# Fitting a minibinder to the glycine cleavage system repressor

How can a small helical protein cover hydrophobic side chains that lie among charged ones? This site on the bacterial glycine cleavage system transcriptional repressor posed that problem: its strands mixed valine, isoleucine and leucine with arginine and glutamate, which are costly to remove from water. Every structure and binding effect here came from a prediction model, so each is a plausible guess and none a measurement.

Target: MQHLVLTVIAPDQPGLVERVAQCIAAHGGNWLESRMSRMAGQFAGILRVAVPAEGYDELVEGLQGLADQGIRVLLAESGIEPSCNWKPIHLDLVGNDRPGIVRDITRLLAEHGVNLERLTTEVLPAPMSSEPLFHAEAVLAVPLTLPLEQLQQRLEALADDLMVELNFHSGE

Starting binder: GREEVEEAFELAAAQFGLTEELGKKAFKFFVEVLGDKLSDDEMEELAFIVMQDFKELLRRMLEEEEESS

Here is the predicted structure of the unmutated complex.
């Protein structure tokens, strides 16, 4: 069995998921899991599919052929880099919503070789005002060789520049 | 601009431990398909959503291969 990870994007219309599923099944594939959302009138999904090795090329051709029906597919072959030893560090961030907060924080993390294991963000009405509130929670993959005090100082300085509150802790 | 969107896809790919090649492929694909339907800010946000989902599903693929060997 070989696995495929792929993105599907199409106009949001009835029967879209059925057409993708029929293509997968017609070529001996099995739909294992997916992440699906709607944005700007488009349906977008990321899927994981299993297929026998001898059917792999035919399934790939079938999926790409869905473009005739307006269904665009991008295959993500094995795309994970090897990682060093790291430990999880939790980051929680709250402040007034403004453009570029995620970009600025992730750029600083990248400069220090710190990857993300998880990131969730949301914009909420503030409990004590009508101004929008930005909230982010992240699990950082911090290399075991990186001094945490240095990272924390840089993150706190950035948080002050962005005027956000930041909580940084090693978890339990 | 489109340069900032490209940077966002590359940064998001790197941040989630994905290859540069996947980041570049995703940038080209999403701009081609959604570039006239989403603002640049929306595309930059999409980059992080998409790359996180790629990382999660690719990691599960590798974990299942290790367990079955």
């Amino acid at each position: 069995m070989q696995h495929l990870v792929l993105t599907v994007i199409a106009p949001d219309q009835p029967g879209l998921v059925e057409r993708v599923a029929q293509c997968i099944a017609a070529h001996g594939g099995n739909w294992l899991e997916s992440r699906m959302s709607r944005m700007a009138g488009q349906f977008a999904g990321i899927l994981r599919v299993a297929v026998p090795a001898e059917g792999y090329d035919e399934l790939v051709e079938g999926l790409q052929g869905l473009a005739d029906q307006g269904i665009r597919v991008l295959l993500a072959e094995s795309g994970i880099e090897p990682s060093c030893n790291w430990k999880p560090i939790h980051l929680d961030l709250v402040g007034n919503d403004r453009p570029g907060i995620v970009r600025d924080i992730t750029r600083l993390l990248a400069e220090h070789g710190v990857n993300l294991e998880r990131l969730t963000t949301e914009v909420l009405p503030a409990p004590m005002s009508s101004e929008p509130l930005f909230h982010a929670e992240a699990v950082l993959a911090v290399p075991l060789t990186l001094p945490l005090e240095q990272l924390q100082q840089r993150l706190e300085a950035l948080a002050d520049d962005l005027m956000v509150e930041l909580n940084f802790h090693s978890g339990e | 601009g489109r340069e900032e969107v490209e940077e966002a896809f590359e940064l998001a790919a790197a941040q989630f431990g994905l290859t540069e090649e996947l980041g570049k492929k995703a940038f080209k694909f999403f701009v081609e398909v959604l570039g006239d339907k989403l603002s640049d800010d929306e595309m930059e946000e999409l980059a992080f959503i998409v790359m996180q989902d790629f990382k999660e599903l690719l990691r599960r693929m590798l974990e299942e291969e290790e367990e079955s060997s």

The binder had 69 residues and three helices. A script chose changes to it, and each variant was built on and compared with the best design so far, called the reference. Residues belong to the binder unless marked as the target's.

## E4A+L58K+R60E

This variant ranked far worse, and the model could not place it reliably. In helix 3, L58 had rested against target V5, G79 and I80, while R60 paired with target E33. Burying lysine and bringing two acids together were both plausible penalties, as was shortening E4 beside target R103.

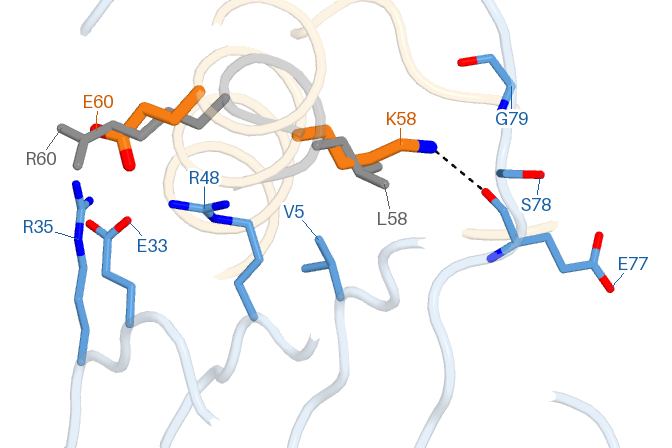
L58K and R60E, with old side chains gray and new ones orange, near target V5, E33 and R48 in blue. Here and below, any dashes link polar atoms that lie close in one sampled model; the text counts only contacts that most of the models share.

## L34I+L38A

The prediction was essentially unchanged, and the reference stayed. In helix 2, isoleucine kept the contact with target Q42 but lost target I9. Loop residue L38 had only grazed the target, so shortening it probably sacrificed little.

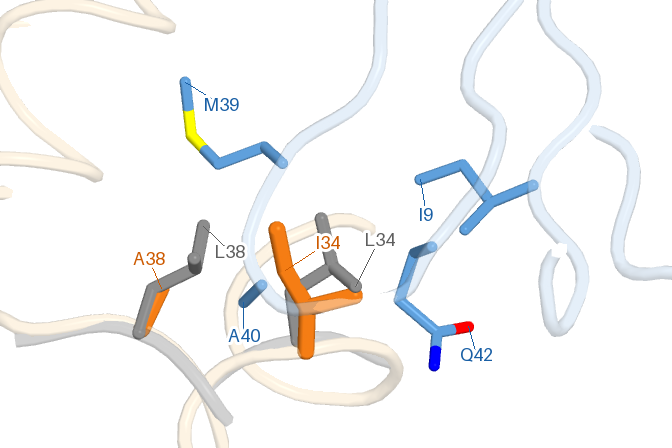
L34I and L38A beside target I9, M39, A40 and Q42.

## E32K+L58A+R60S

These changes were predicted to weaken binding greatly, leaving no dependable pose. E32K put a positive charge where helix 2 had paired with target R72, L58A shrank a hydrophobic contact, and R60S removed a salt bridge partner for target E33. Their separate costs remained unknown.

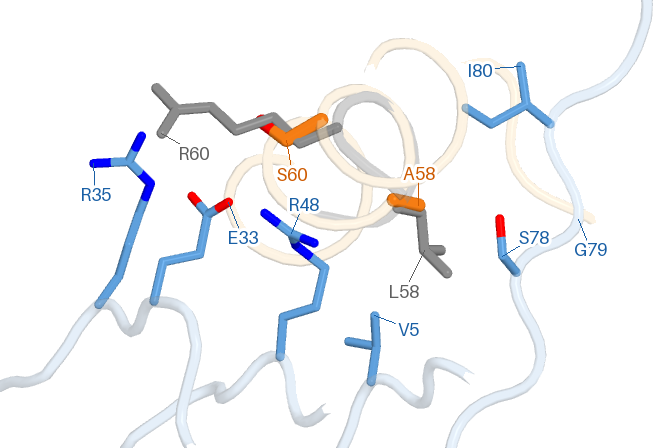
L58A and R60S near target V5, E33, R48 and I80.

## A26S+L58Y+R60Y

This combination came out behind in the prediction, with its placement uncertain. A26 had scarcely reached target L74. The two tyrosines may have been too bulky where helix 3 met the target's strands.

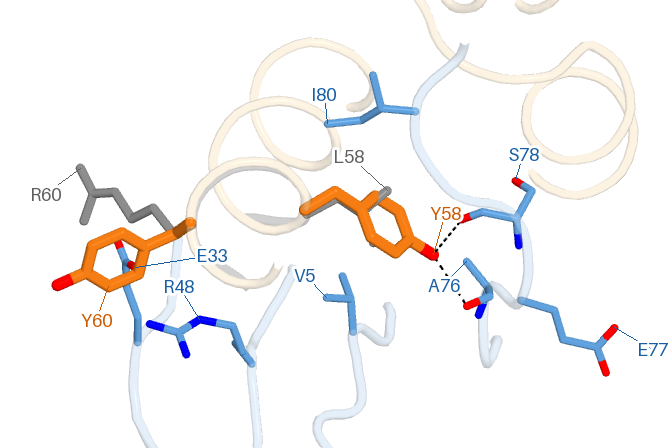
L58Y and R60Y near target V5, E33, R48 and I80.

## L46S+Q52E

The modelled interaction got weaker, and no clear arrangement emerged. In helix 3, L46 had touched target M39, and Q52 had hydrogen-bonded to the backbone of target L119. Serine offers less hydrophobic surface and glutamate lacks the amide's hydrogen bond donor, so either could have mattered.

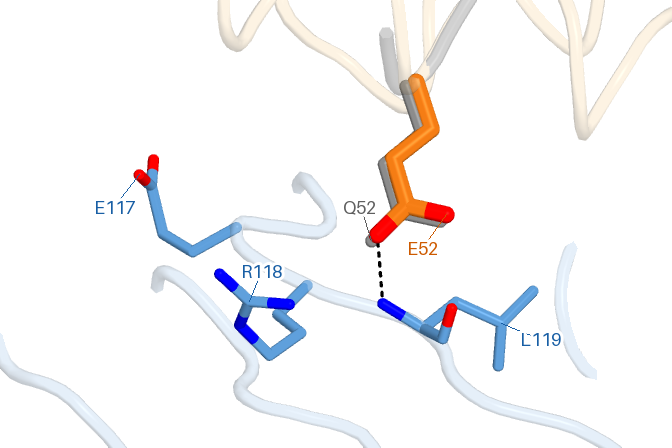
Q52E beside target E117, R118 and L119.

## L11E+E44D+L57H

This variant was expected to reduce affinity sharply and could not be docked with confidence. L11 had lain against target T106 and R107, and L57 among target V5, I46 and L47, so polar replacements probably disrupted the packing. E44D also shortened the acid that had reached target R103.

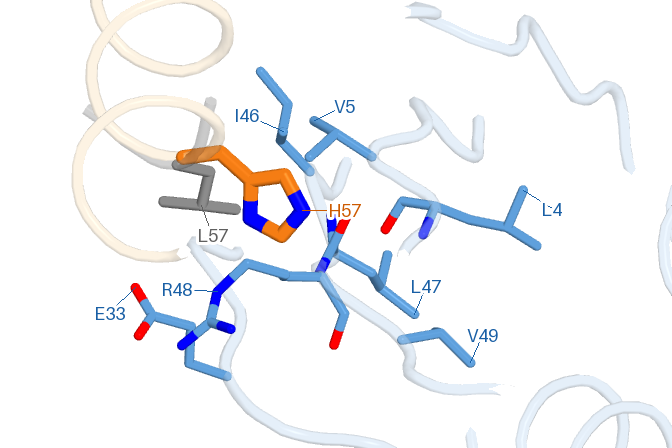
L57H, laid onto the earlier pose, among target V5, E33, I46, L47 and R48.

## V33F+D53M+E64Q

These changes ranked worse. F33 and M53 kept their predecessors' neighbours, but neutral Q64 lost the salt bridge to target R48. Bridges from E7 to target R107 and from E32 to target R72 also disappeared, suggesting that added hydrophobic bulk did not repay the lost charge pairing.

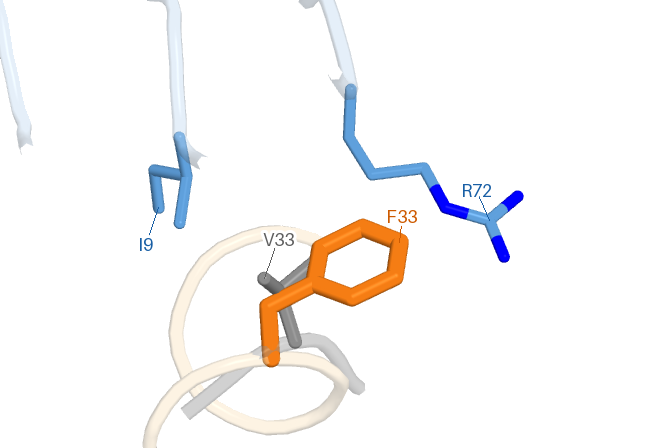
V33F beside target I9 and R72.

## G17R+R60N

This pair was predicted to strengthen binding and became the reference. In the first loop, glycine had offered only a backbone hydrogen bond to target E81. Arginine kept it and added a hydrogen bond to target S83, a salt bridge to target E117 and packing against target I80 and N115.

N60 exchanged the salt bridge to target E33 for a hydrogen bond and removed a positive charge near target R35. Both new loop contacts and reduced repulsion could have helped.

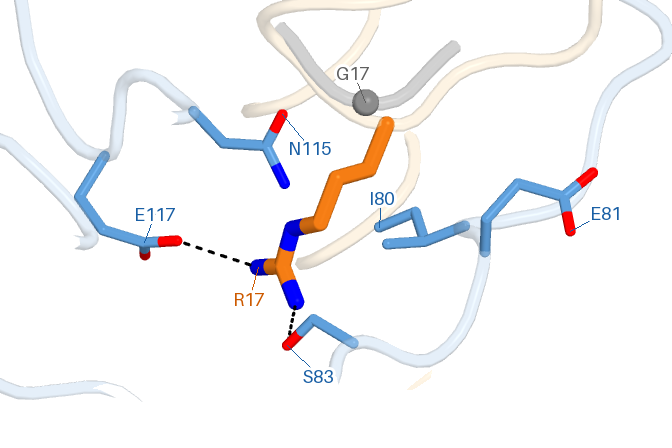
G17R among target I80, E81, S83, N115 and E117.

## L18V+A26S+F29L

The variant fell far behind the new reference in the prediction, without a trustworthy pose. L18 and A26 had been marginal contacts, whereas F29 in helix 2 had spanned target T7, I9, R72, V73 and L74. Losing that broad ring seemed the likeliest cause, though it was not tested alone.

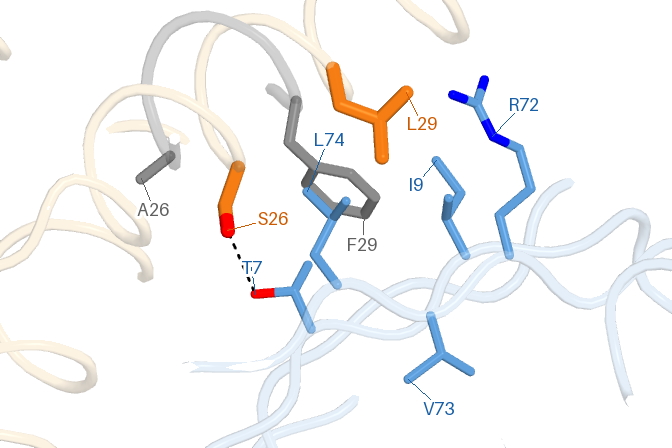
F29L and A26S near target T7, I9, R72, V73 and L74.

## F29Y+K37E+E64K

Predicted binding weakened greatly, and the binder's position was unresolved. Tyrosine added a hydroxyl to a closely surrounded ring, K37E reversed a loop charge beside target Q42, and E64K turned the partner of target R48 positive. Any of these might have been costly.

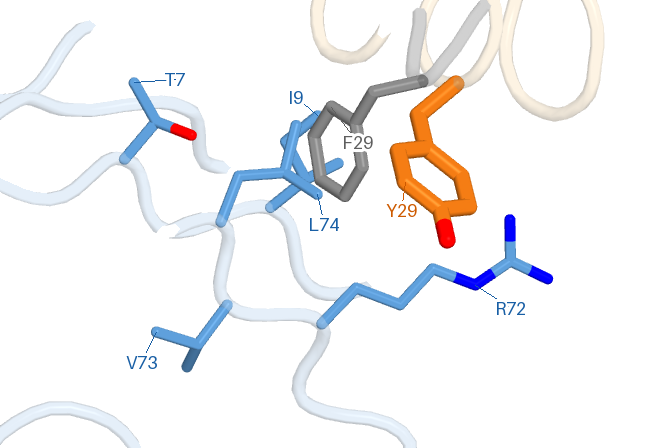
F29Y among target T7, I9, R72, V73 and L74.

## V33A+L38A+V50Q

This variant ranked worse. A33 still touched target I9 but no longer target R72, which also lost its salt bridge with E32. Q50 traded packing against target I46 for a hydrogen bond to target T7, while A38 remained peripheral. The new bond apparently did not offset the losses.

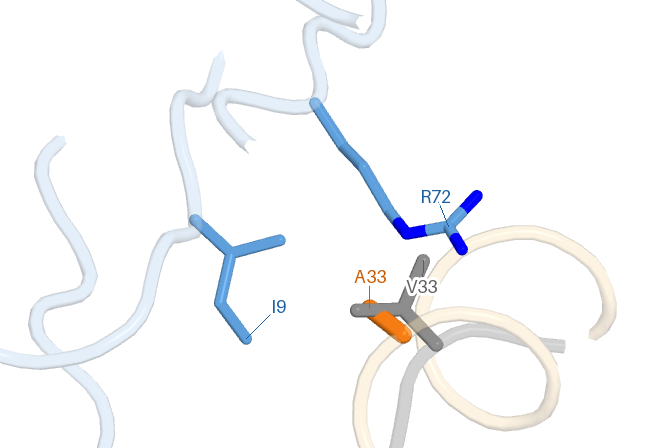
V33A beside target I9 and R72.

## L62F+S69Q

The modelled interaction got much weaker. Late in helix 3, L62 had leaned on target I80, but phenylalanine found no stable contact, and R17 also lost touch with target I80. Position 69 made no lasting contact in either form, so a poorly fitting ring was the more likely explanation.

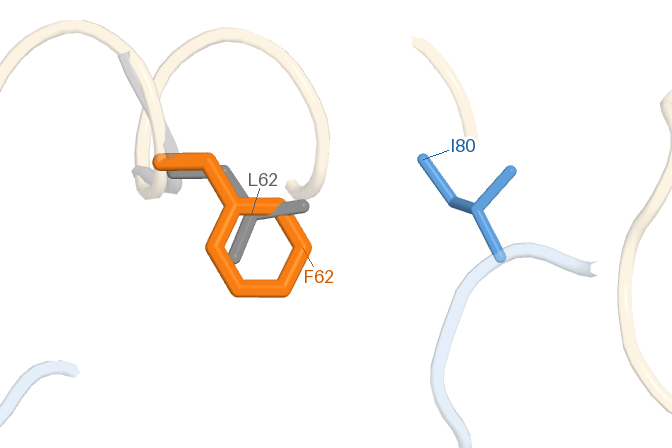
L62F near target I80.

## E4R+L11R

These helix 1 changes were expected to reduce affinity greatly, and no reliable complex emerged. E4 had sat near target R103, and L11 against target T106 and R107. That already positive helix probably repelled the arginines.

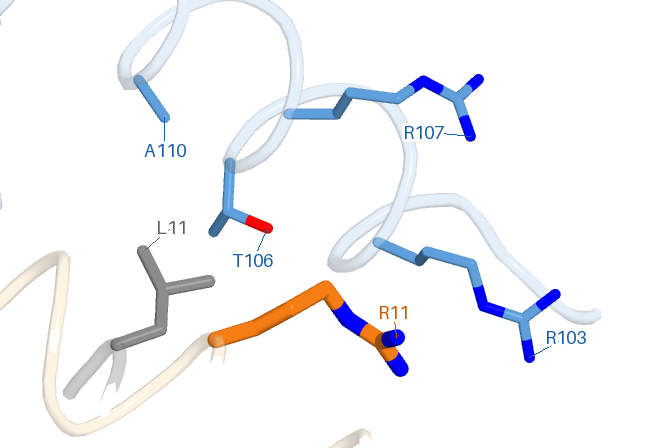
L11R near target R103, T106, R107 and A110.

## Q15N+T19S+K37L

This variant ranked about level and was not kept. At the end of helix 1, N15 preserved the backbone pairing with target L116, while its side chain bonded to the backbone of target T106 instead of target V114. S19 retained a hydrogen bond to target S78, and position 37 shifted from target Q42 to target A40. The exchanges seemed to balance.

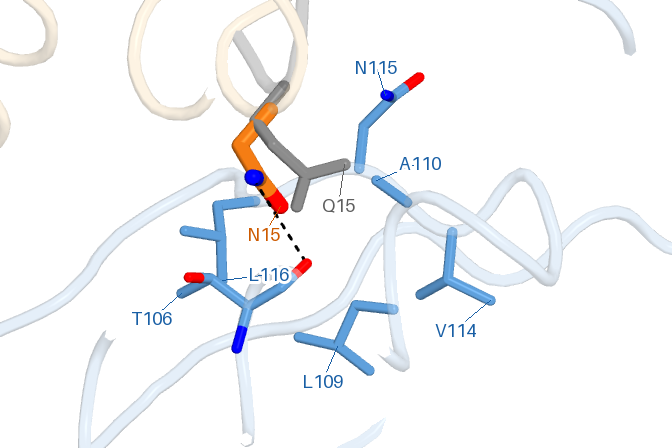
Q15N near target T106, A110, V114 and L116.

## F29Y+F54Q+E56A

This set came out far behind in the prediction. Y29 gained hydrogen bonds to the backbone of target R72 and V73 but lost target T7. In helix 3, Q54 bonded to target T7 but gave up target V5 and A76, and A56 lost the salt bridge to target R35. New hydrogen bonds apparently could not replace the lost packing and charge pairing.

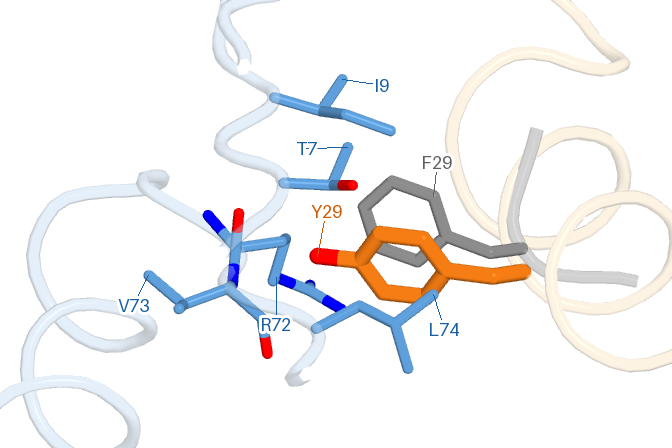
F29Y beside target T7, I9, R72, V73 and L74.

## E7Y+L18M+L46A

These changes ranked far worse and left the binding geometry in doubt. E7Y removed the acid paired with target R107, and L46A trimmed the side chain touching target M39. Those losses seemed more relevant than the change at L18, which had only brushed a target loop.

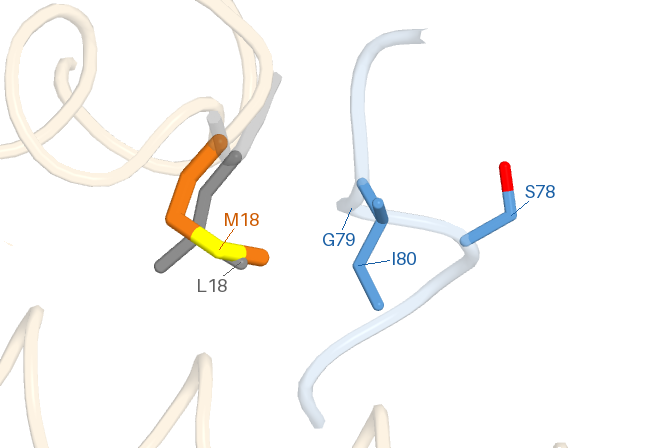
L18M near target S78, G79 and I80.

## L34F+M61A+E66G

This variant was expected to enhance affinity, and all three changes entered the reference. F34 kept target I9 and Q42 and extended to target M39 and A40, plausibly covering surface that leucine had left open. A61 retained target H3 but lost target R48, and position 66 still had no steady partner. D53 also gained a salt bridge to target R35, so the ring could not take sole credit.

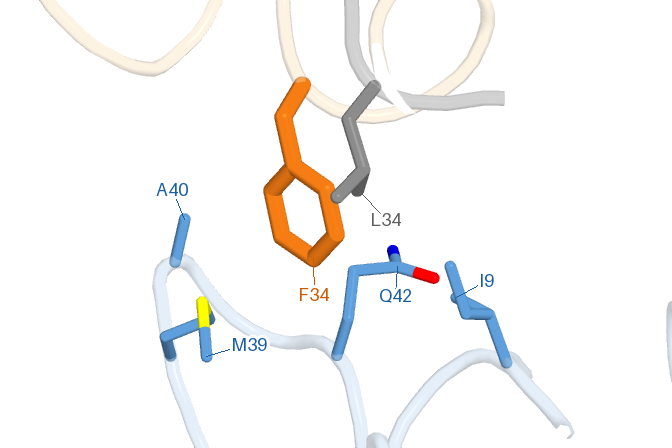
L34F among target I9, M39, A40 and Q42.

## K25Q+N60K+E67L

These changes were predicted to weaken binding substantially. Q25 settled against target L74, and L67 found no partner. K60 restored a salt bridge to target E33 but also returned positive charge near target R35, while E4 lost its bridge to target R103. Repulsion may have contributed, although the contacts did not fully explain so large a drop.

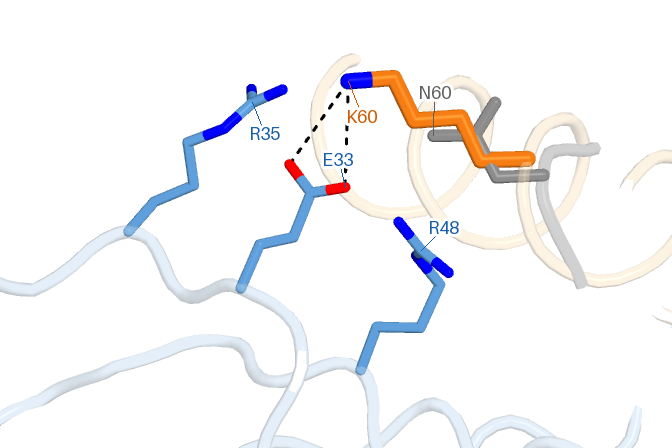
N60K near target E33, R35 and R48.

## The final design and what the target favored

The best design carried G17R+L34F+R60N+M61A+E66G. It ranked far better than the start, with a confidently predicted interface.

Final binder: GREEVEEAFELAAAQFRLTEELGKKAFKFFVEVFGDKLSDDEMEELAFIVMQDFKELLRNALEEEGESS

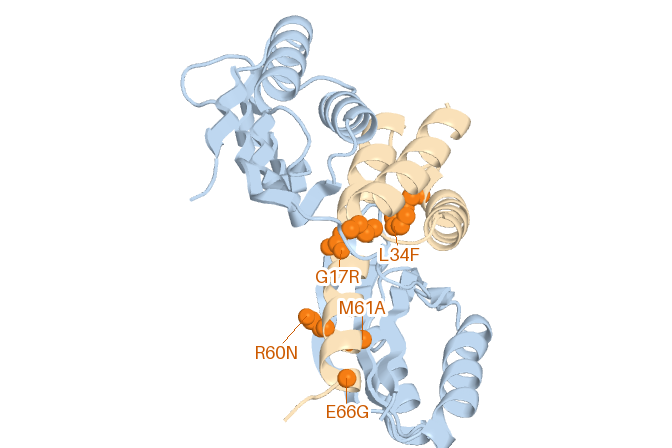
The final complex, with the target pale blue, the binder pale orange and side chains changed from the start as orange spheres.

Because changes always came in groups, preferences at single positions remained inferences. The predictions favored a hydrophobic centre, with F29, F30, V33 and F34 around target I9, and F54, L57 and L58 across target V5, T7 and I46. Beyond it, L11 and F48 covered the target helix at T106, L46 met target M39, and L62 met target I80.

Around that packing, they favored matched polar groups: arginine at 17 for target S83 and E117, neutral asparagine at 60 for target E33, and acids at 4, 7, 32, 44, 53 and 64 facing target arginines. Amides at 15 and 52 suited the target's available backbone.

The predictions disfavored variants that shrank the central hydrophobic residues or made them polar, put aromatic rings in place of leucine at 58 or 62, or brought positive charge close to the target's arginines.